Interviewer: The target is a copper-translocating P-type ATPase from Saprospira, possibly a single domain of it: MKKLVFKTSLQCANCQAKVQDELNAIPGLNWRLDLADADKKLYAEGDDIKAEKIIETIEDYGFDIELIDEE

The starting antibody Fv, its heavy chain (HC) and light chain (LC) each numbered sequentially, is: VH: QVQLVESGGGLVQPGGSLRLSCAASGLTISKGNVNWVRQAPGKGLEWVSVIYRRGRTYYADSVKGRFTISRHNSKNTLYLEMNSLRPEDTAVYYCAREQEENGGIAVVWGQGTTVTVSS VL: DIQLTQSPSSLSASVGDRVTITCQASQDVKYWLNWYQQKPGKAPKLLIYDVTILQTGVPSRFSASGSGTDFTFTISSLQPEDIATYYCQHLRSSTYPGWTFGGGTKVEIK

Computed backbone of the complex, before any changes:
């Protein structure tokens, strides 16, 4: 089980709706977005998830994202 | 001062080729998705192509196989290579770059460059 | 593959009138919808992005609302300088990576 934490620019109430279908399409990914946190953290976990795929997904949709913790 | 400046337009015969450039200043072209949009005389806006921040490219069906979008990151410039041009490709061509602001996506536009395909 | 249908295609109104333009999407566009003003010979000017956010420097008489597939753009009190063609734009979805524009609405003064 891999656990990843990202800082994001997903700041608005509508931001989850903008990205959720693409994140839900990533095989094996369980995720949540903490909009109450100052860093707008995206928490990701799964057995074979790759940070690069999550980053690609968010950046292709026009937002910033940075891996800040692993495990 | 954020600015996009298109160039390379002109008059070309059907079947010809042109390469359009879009030079950016005040922003880094590779930090957002960048698009070409065209507008034929008297007509509406038509999306042509995009290069995504991480390099993936997509094309409108009307230009697929004939046009190639690319960018040169160190020159901070977007390109559109147009081959096998047709009269219906006659338009003003704009580059337009997505900019994340306030949790939404604003768009920065250039002023356009004119392509005329005519005998 | 996403289609945007603007209504009406043209309209004529008096100075001071409230003007309403609609944009209907063929599928849910989430919040990926912008509105533009374009005057002849000029590049499109972004007025509103993210469905409702007014671009800096755009007068407060411009507003927009909507969700899902149905969107509305409003000029609360039409001014002579608002003569233009207005476009809605969808930026992307999970099923279409490109942009789509509505057909435009030409606004004129009576």
């Amino acid at each position: 089980m891999k656990k990843l934490v990202f800082k994001t620019s997903l700041q608005c109430a509508n931001c989850q709706a903008k990205v959720q279908d693409e994140l839900n399409a990533i095989p094996g990914l369980n995720w949540r977005l903490d909009l109450a946190d100052a860093d707008k953290k995206l928490y990701a976990e799964g057995d074979d998830i790759k940070a690069e795929k999550i980053i690609e997904t968010i950046e292709d949709y026009g937002f910033d994202i940075e891996l800040i913790d692993e495990e | 001062q954020v600015q996009l400046v298109e160039s390379g337009g002109g008059l070309v015969q059907p079947g010809g080729s042109l390469r359009l450039s879009c030079a950016a200043s005040g922003l880094t072209i590779s930090k957002g998705n960048v698009n070409w949009v065209r507008q034929a005389p008297g007509k509406g806006l038509e999306w042509v192509s995009v290069i995504y921040r991480r390099g993936r490219t997509y094309y409108a069906d009307s230009v697929k196989g004939r046009f190639t979008i690319s960018r040169h990151n160190s020159k901070n410039t977007l390109y559109l290579e147009m081959n096998s041009l047709r009269p219906e490709d006659t338009a003003v061509y704009y580059c337009a770059r997505e900019q994340e602001e306030n949790g939404g996506i604003a768009v920065v536009w250039g002023q356009g460059t004119t392509v005329t395909v005519s005998s | 593959d996403i289609q945007l249908t603007q209504s009406p295609s043209s309209l004529s109104a008096s100075v001071g009138d409230r003007v309403t333009i609609t944009c209907q999407a063929s599928q849910d566009v989430k919040y990926w919808l912008n509105w533009y003003q374009q005057k002849p010979g000029k590049a499109p000017k972004l007025l509103i992005y993210d469905v409702t956010i007014l671009q800096t420097g755009v007068p407060s008489r411009f507003s927009a609302s909507g969700s899902g597939t149905d969107f509305t753009f409003t000029i609360s009190s039409l001014q002579p300088e608002d003569i233009a063609t207005y476009y809605c734009q969808h930026l992307r979805s999970s099923t279409y990576p490109g942009w789509t524009f509505g057909g435009g609405t030409k606004v004129e003064i009576k």

Designer: Every structure and binding outcome here is computed, not measured.

Interviewer: The first step puts phenylalanine in place of HC Tyr52, aspartate in place of HC Glu100 and tyrosine in place of LC Ser94. How is the thermodynamic favourability of binding affected?

Designer: It is predicted to stay about level. Phe52 still rests on target Asp60, and Tyr94 reaches target Glu22 and Ala25. Asp100 gains hydrogen bonds but approaches the negative target Asp64, so gains and costs may cancel.

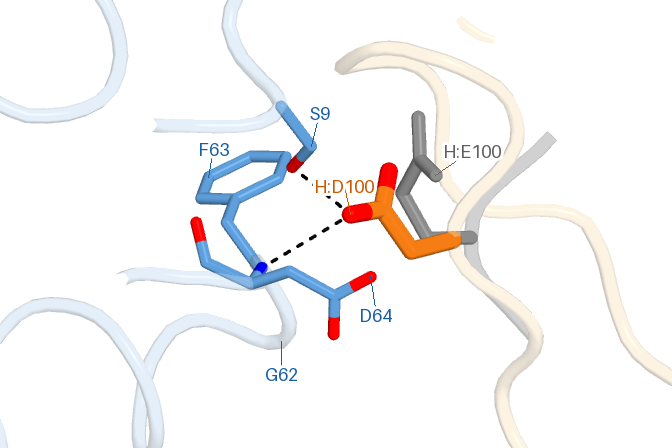
Aspartate in place of HC Glu100 near target Ser9, Phe63 and Asp64, with the old side chain gray, the new orange and the target blue. Throughout, dashed lines are the polar contacts of just the one model drawn; the text goes by what most predictions agree on, which may be fewer bonds.

Interviewer: Say whether threonine in place of LC Asp50, with glycine in place of LC Ser93, raises binding.

Designer: It doesn't; predicted binding is flat. The salt bridge to target Lys18 becomes simple packing, and Gly93 loses the backbone hydrogen bond to target Tyr61. Neither bond seems essential, and we keep the starting design.

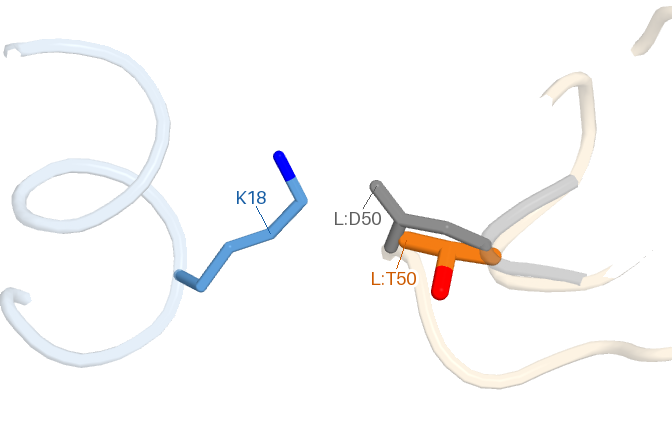
Threonine in place of LC Asp50 beside target Lys18, with the old binder overlaid on the new pose.

Interviewer: Where does isoleucine in place of HC Glu100, plus leucine in place of HC Gly103, land?

Designer: Below the working design, by prediction. Glu100 originally lies against target Phe63, and Gly103's backbone bonds to target Lys18. The variant cannot be placed reliably, so contacts offer no explanation.

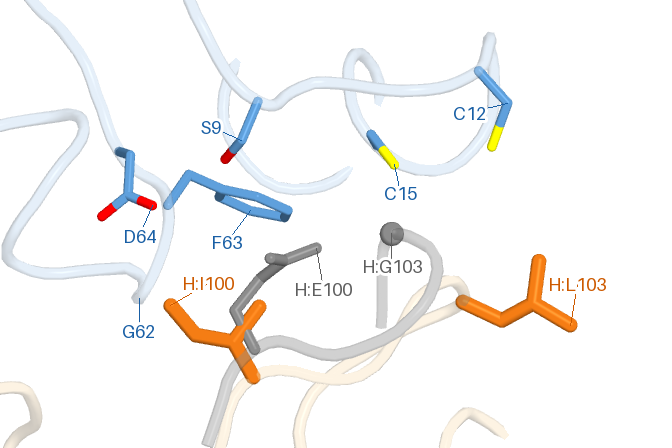
Isoleucine and leucine in place of HC Glu100 and Gly103, with target Cys12, Cys15 and Phe63.

Interviewer: After glutamate in place of HC Tyr58 and leucine in place of LC Ser94, does the antibody bind more or less avidly?

Designer: Far more avidly, the predictions say. Leu94 trades a backbone bond to target Tyr61 for packing on target Glu22, whose carbon stem may suit a nonpolar neighbour. LC Trp32 also gains a bond to target Lys18's backbone. Neither residue at HC 58 makes lasting contact, but the credit cannot be divided. Both mutations enter the working design.

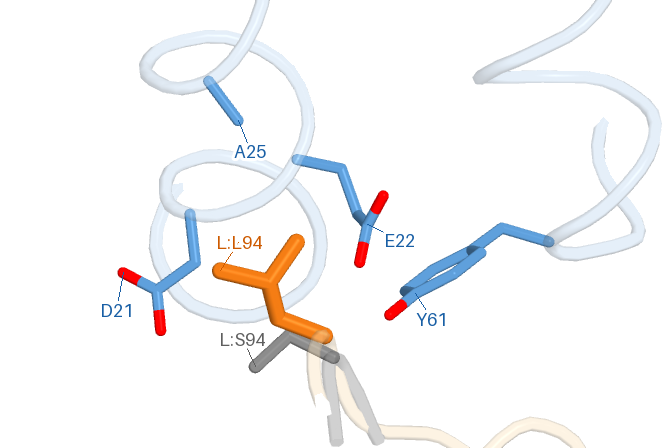
Leucine in place of LC Ser94 near target Asp21, Glu22, Ala25 and Tyr61.

Interviewer: What do tyrosine in place of LC Trp32 and arginine in place of LC Leu94 do to binding?

Designer: Its computed favourability drops sharply. Tyr32 keeps target Lys18 and Tyr61 but loses Phe63. Arg94 lies against target Asp21 and Glu22 without forming a salt bridge, so its charge may go unrewarded. Either mutation could be responsible.

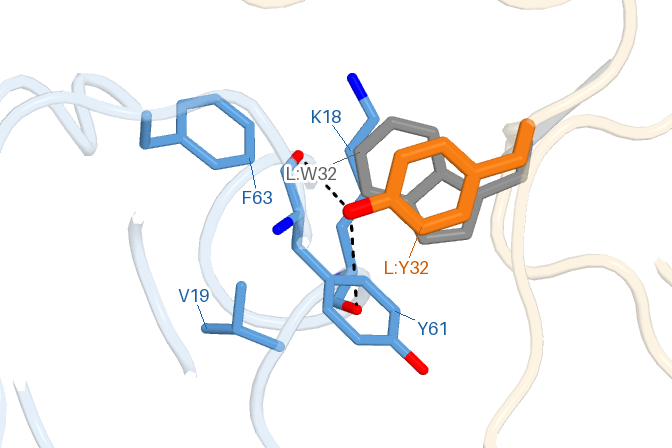
Tyrosine in place of LC Trp32 among target Lys18, Tyr61 and Phe63.

Interviewer: Does histidine in place of LC Tyr31 raise binding?

Designer: It doesn't; it lowers predicted binding greatly. Tyr31, in the first LC loop, covers Asn14, Ala17 and Lys18 on a target helix. Histidine hydrogen-bonds to Asn14 but leaves the other two, suggesting that coverage matters more than the bond.

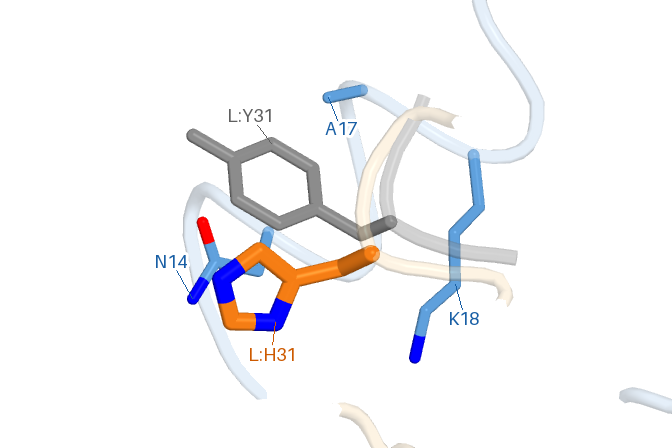
Histidine in place of LC Tyr31 beside target Asn14, Ala17 and Lys18.

Interviewer: And where does serine in place of LC Tyr31 land?

Designer: Below the working design in the predictions. Serine also bonds to target Asn14, but supplies none of the ring's packing. The contacts don't explain why it costs less than histidine.

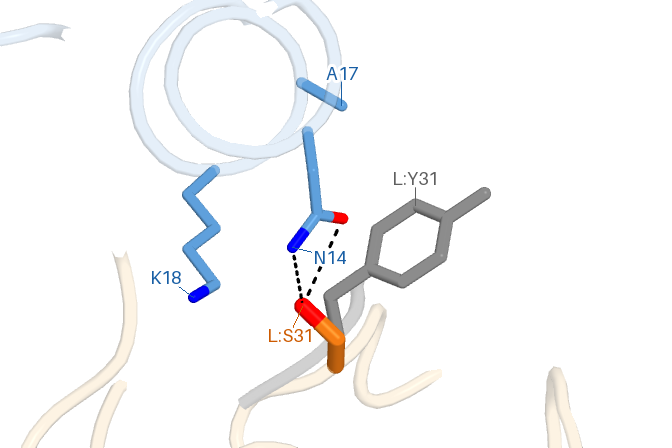
Serine in place of LC Tyr31 beside target Asn14, Ala17 and Lys18.

Interviewer: Take that serine with tryptophan in place of HC Gly104 and valine in place of HC Ile105. Is binding more or less avid?

Designer: Much less avid, as modelled. Ser31 contacts only target Asn14, Trp104 merely grazes target Lys18 despite its bulk, and Val105 stays on target Gly62. HC Gly103 loses its bond to Lys18, so the HC mutations may add to serine's cost by disturbing their loop.

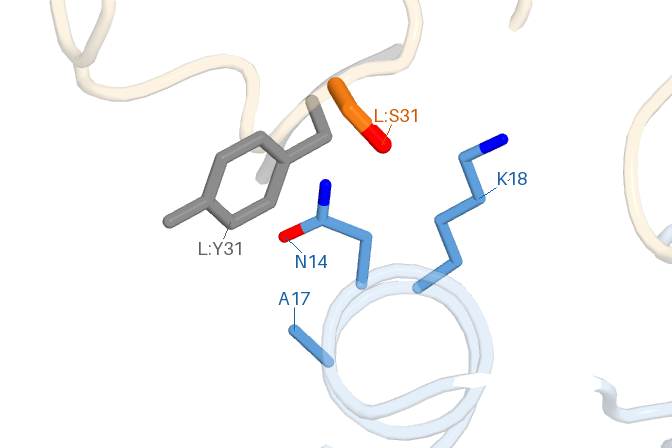
Serine in place of LC Tyr31 in this combination, with target Asn14, Ala17 and Lys18.

Interviewer: How does leucine in place of LC Trp32 affect the favourability of binding?

Designer: It goes up in the prediction. Leucine keeps the packing on target Lys18 and Tyr61, giving up Phe63 and the bond to Lys18's backbone. Meanwhile HC Arg56 gains a salt bridge to target Glu56, and LC Tyr31 leaves Lys18 but bonds to target Asn14. A smaller nonpolar residue may let the interface settle differently. Leu32 joins the working design.

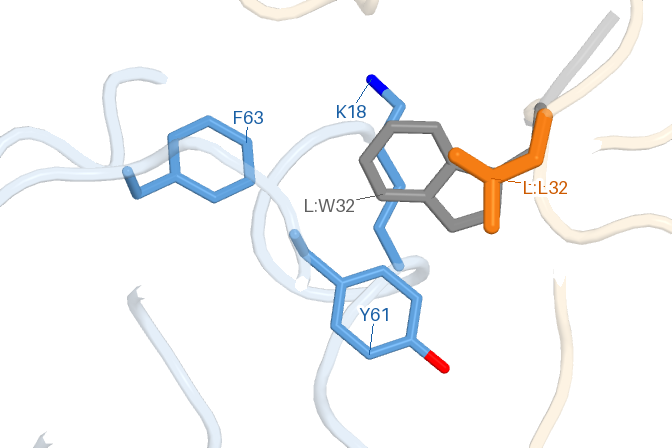
Leucine in place of LC Trp32 among target Lys18, Tyr61 and Phe63.

Interviewer: Say whether tyrosine in place of HC Glu100, with aspartate in place of LC Tyr31, raises binding.

Designer: It doesn't; expected binding falls. Tyr100 keeps target Gly62 but loses Phe63. Asp31 bonds to target Asn14 without packing on it or Ala17. Earlier losses at LC 31 make aspartate the likelier cause.

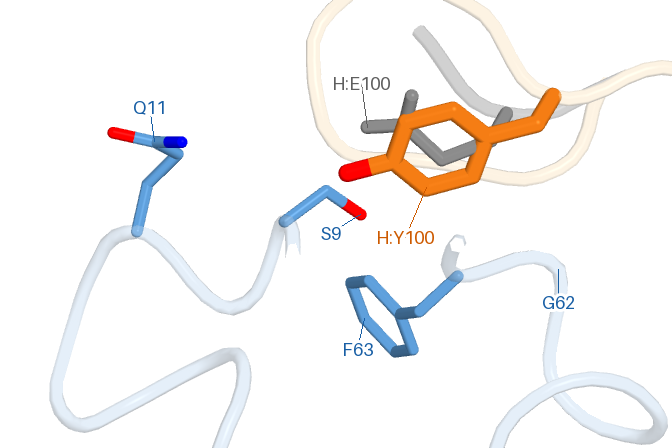
Tyrosine in place of HC Glu100 near target Gln11, Gly62 and Phe63.

Interviewer: Where does aspartate in place of HC Gly103 land?

Designer: Below the working design, as computed. The backbone bond to target Lys18 survives, and the side chain adds contact with target Gln11 and Cys15. Those contacts evidently don't pay, perhaps because this third HC loop needs glycine's flexibility.

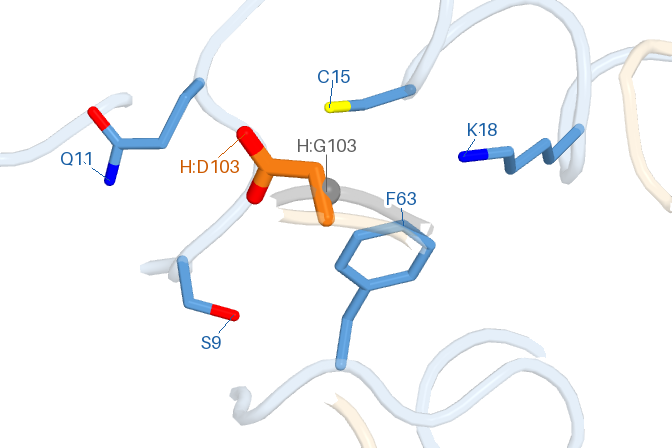
Aspartate in place of HC Gly103 near target Gln11, Cys15 and Lys18.

Interviewer: After aspartate in place of LC Leu32 and isoleucine in place of LC Arg92, is binding more or less avid?

Designer: Far less avid, the model suggests. Asp32 stays against target Lys18 but forms no salt bridge and leaves target Tyr61. Ile92 loses arginine's bond to the backbone of target Asp60 and only brushes Tyr61. Both mutations thus remove cover from that aromatic ring.

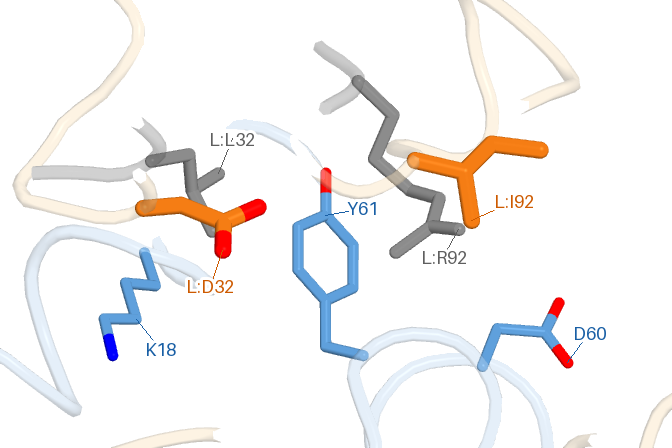
Isoleucine and aspartate in place of LC Arg92 and Leu32, with target Lys18, Asp60 and Tyr61.

Interviewer: How is binding affected by alanine in place of HC Ile105?

Designer: Its predicted favourability falls steeply. Isoleucine now rests on target Tyr61, whereas alanine appears too short to reach. HC Gly103's bond to target Lys18 also goes, so Ile105 may brace the loop as well.

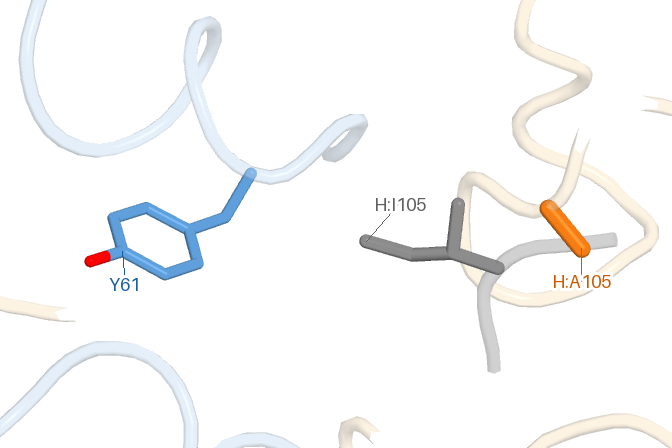
Alanine in place of HC Ile105 near target Tyr61.

Interviewer: Does glutamine in place of HC Gly103, with isoleucine in place of LC Arg92, raise binding?

Designer: No, predicted binding is much lower. Gln103 keeps the bond to target Lys18 and reaches target Gln11 and Cys12. Ile92 packs on target Asp60 and Tyr61 this time, but cannot supply arginine's hydrogen bond. Neither mutation is isolated.

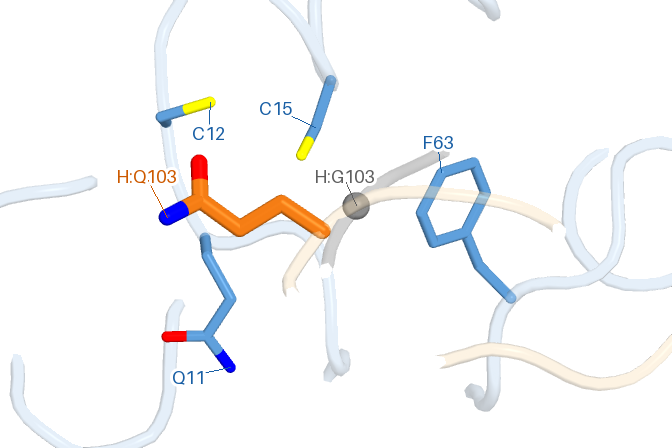
Glutamine in place of HC Gly103 near target Gln11, Cys12 and Cys15.

Interviewer: Where do asparagine in place of HC Arg53, glutamine in place of HC Asn102 and phenylalanine in place of LC Leu32 land together?

Designer: Far below the working design in the modelling. Arg53, in the second HC loop, forms salt bridges with target Glu59 and Asp64, which short, neutral asparagine cannot replace. That seems the likeliest cause, since Phe32 keeps leucine's partners and Gln102 loses only a glancing contact.

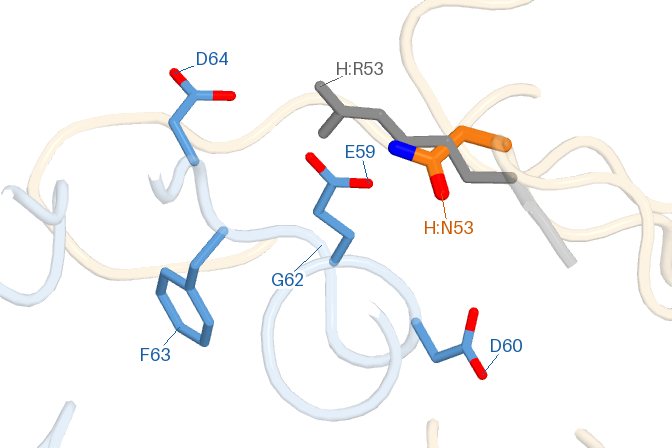
Asparagine in place of HC Arg53 near target Glu59, Asp60 and Asp64.

Interviewer: With tyrosine in place of HC Gly103 and leucine in place of LC Arg92, is binding more or less avid?

Designer: Much less avid, by prediction. The original residues bond to target Lys18 and Asp60 respectively, but no trustworthy arrangement emerges for the variant, so I can't say which contacts break.

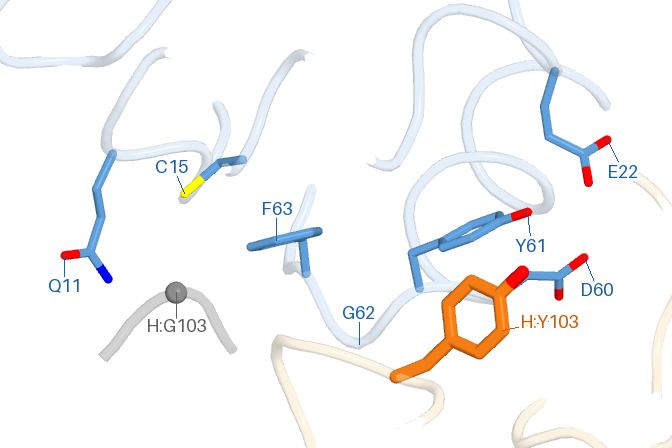
Tyrosine in place of HC Gly103, overlaid on the earlier design's pose, with target Gln11, Cys15 and Phe63.

Interviewer: On the HC, how do phenylalanine in place of Tyr52, leucine in place of Gln99 and tyrosine in place of Glu100 affect binding?

Designer: Its computed favourability goes up. Phe52 stays on target Asp60, position 99 has no stable contact either way, and Tyr100 keeps target Gly62 while losing Phe63. The contacts don't explain the gain, though removing a negative charge near an acidic surface might help. All three enter the working design.

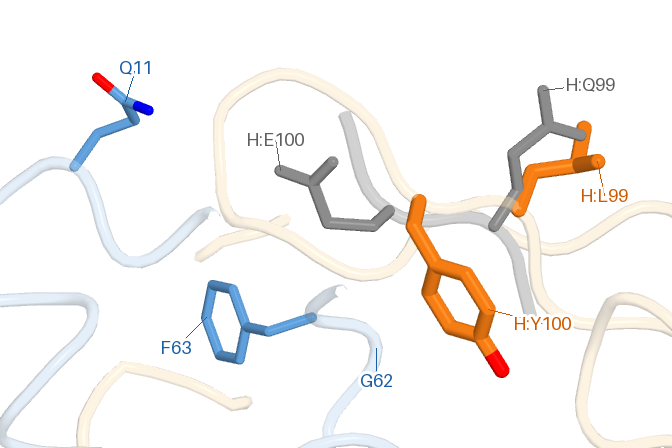
Tyrosine and leucine in place of HC Glu100 and Gln99, with target Gln11, Gly62 and Phe63.

Interviewer: Say whether leucine in place of Phe52, lysine in place of Arg54 and alanine in place of Gly104, all on the HC, raise binding.

Designer: They don't; predicted binding drops heavily. Leu52 leaves target Asp60, Lys54 loses the salt bridge to target Glu59 despite its positive charge, and Ala104, like glycine, only skims target Lys18. HC Arg53 and Arg56 lose bridges to target Asp64 and Glu56, suggesting the whole acid-facing loop loosens.

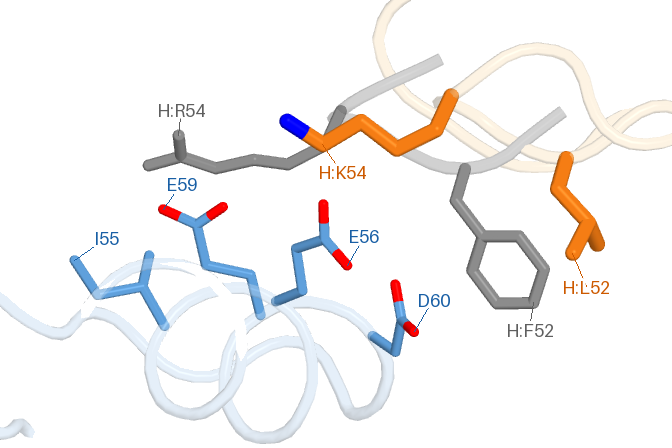
Lysine and leucine in place of HC Arg54 and Phe52, with target Glu56, Glu59 and Asp60.

Interviewer: Which design is best overall?

Designer: The one carrying HC Phe52, Glu58, Leu99 and Tyr100 with LC Leu32 and Leu94. It is predicted to bind far better than the start, with a confidently modelled interface.

Its sequence is: VH: QVQLVESGGGLVQPGGSLRLSCAASGLTISKGNVNWVRQAPGKGLEWVSVIFRRGRTEYADSVKGRFTISRHNSKNTLYLEMNSLRPEDTAVYYCARELYENGGIAVVWGQGTTVTVSS VL: DIQLTQSPSSLSASVGDRVTITCQASQDVKYLLNWYQQKPGKAPKLLIYDVTILQTGVPSRFSASGSGTDFTFTISSLQPEDIATYYCQHLRSLTYPGWTFGGGTKVEIK

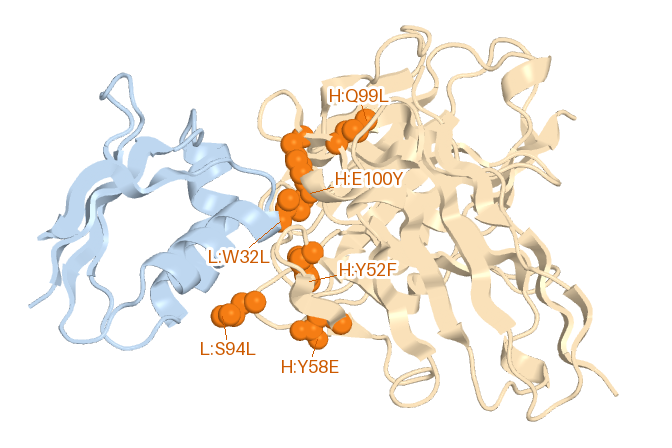
The final complex, with the target pale blue, the binder pale orange and side chains that differ from the start as orange spheres.

Interviewer: What does this target want from a binder?

Designer: The predictions favour arginines at HC 53, 54 and 56 facing the target's acidic Glu56, Glu59, Asp60 and Asp64, with an aromatic ring at HC 52 against Asp60. Around target Tyr61 they favour LC Leu32, LC Arg92 and a sizeable nonpolar residue at HC 105. Along the other target helix, they favour LC Tyr31 over Asn14 and Ala17, and LC Leu94 against Asp21, Glu22 and Ala25.

The support is firmest for LC Tyr31, LC Leu32, HC Gly103 and HC Ile105, where single mutations isolate the effect. The predictions argue against adding a side chain at HC 103, shrinking HC 105 to alanine, or trading the packing of LC Tyr31 for a smaller polar residue's hydrogen bond.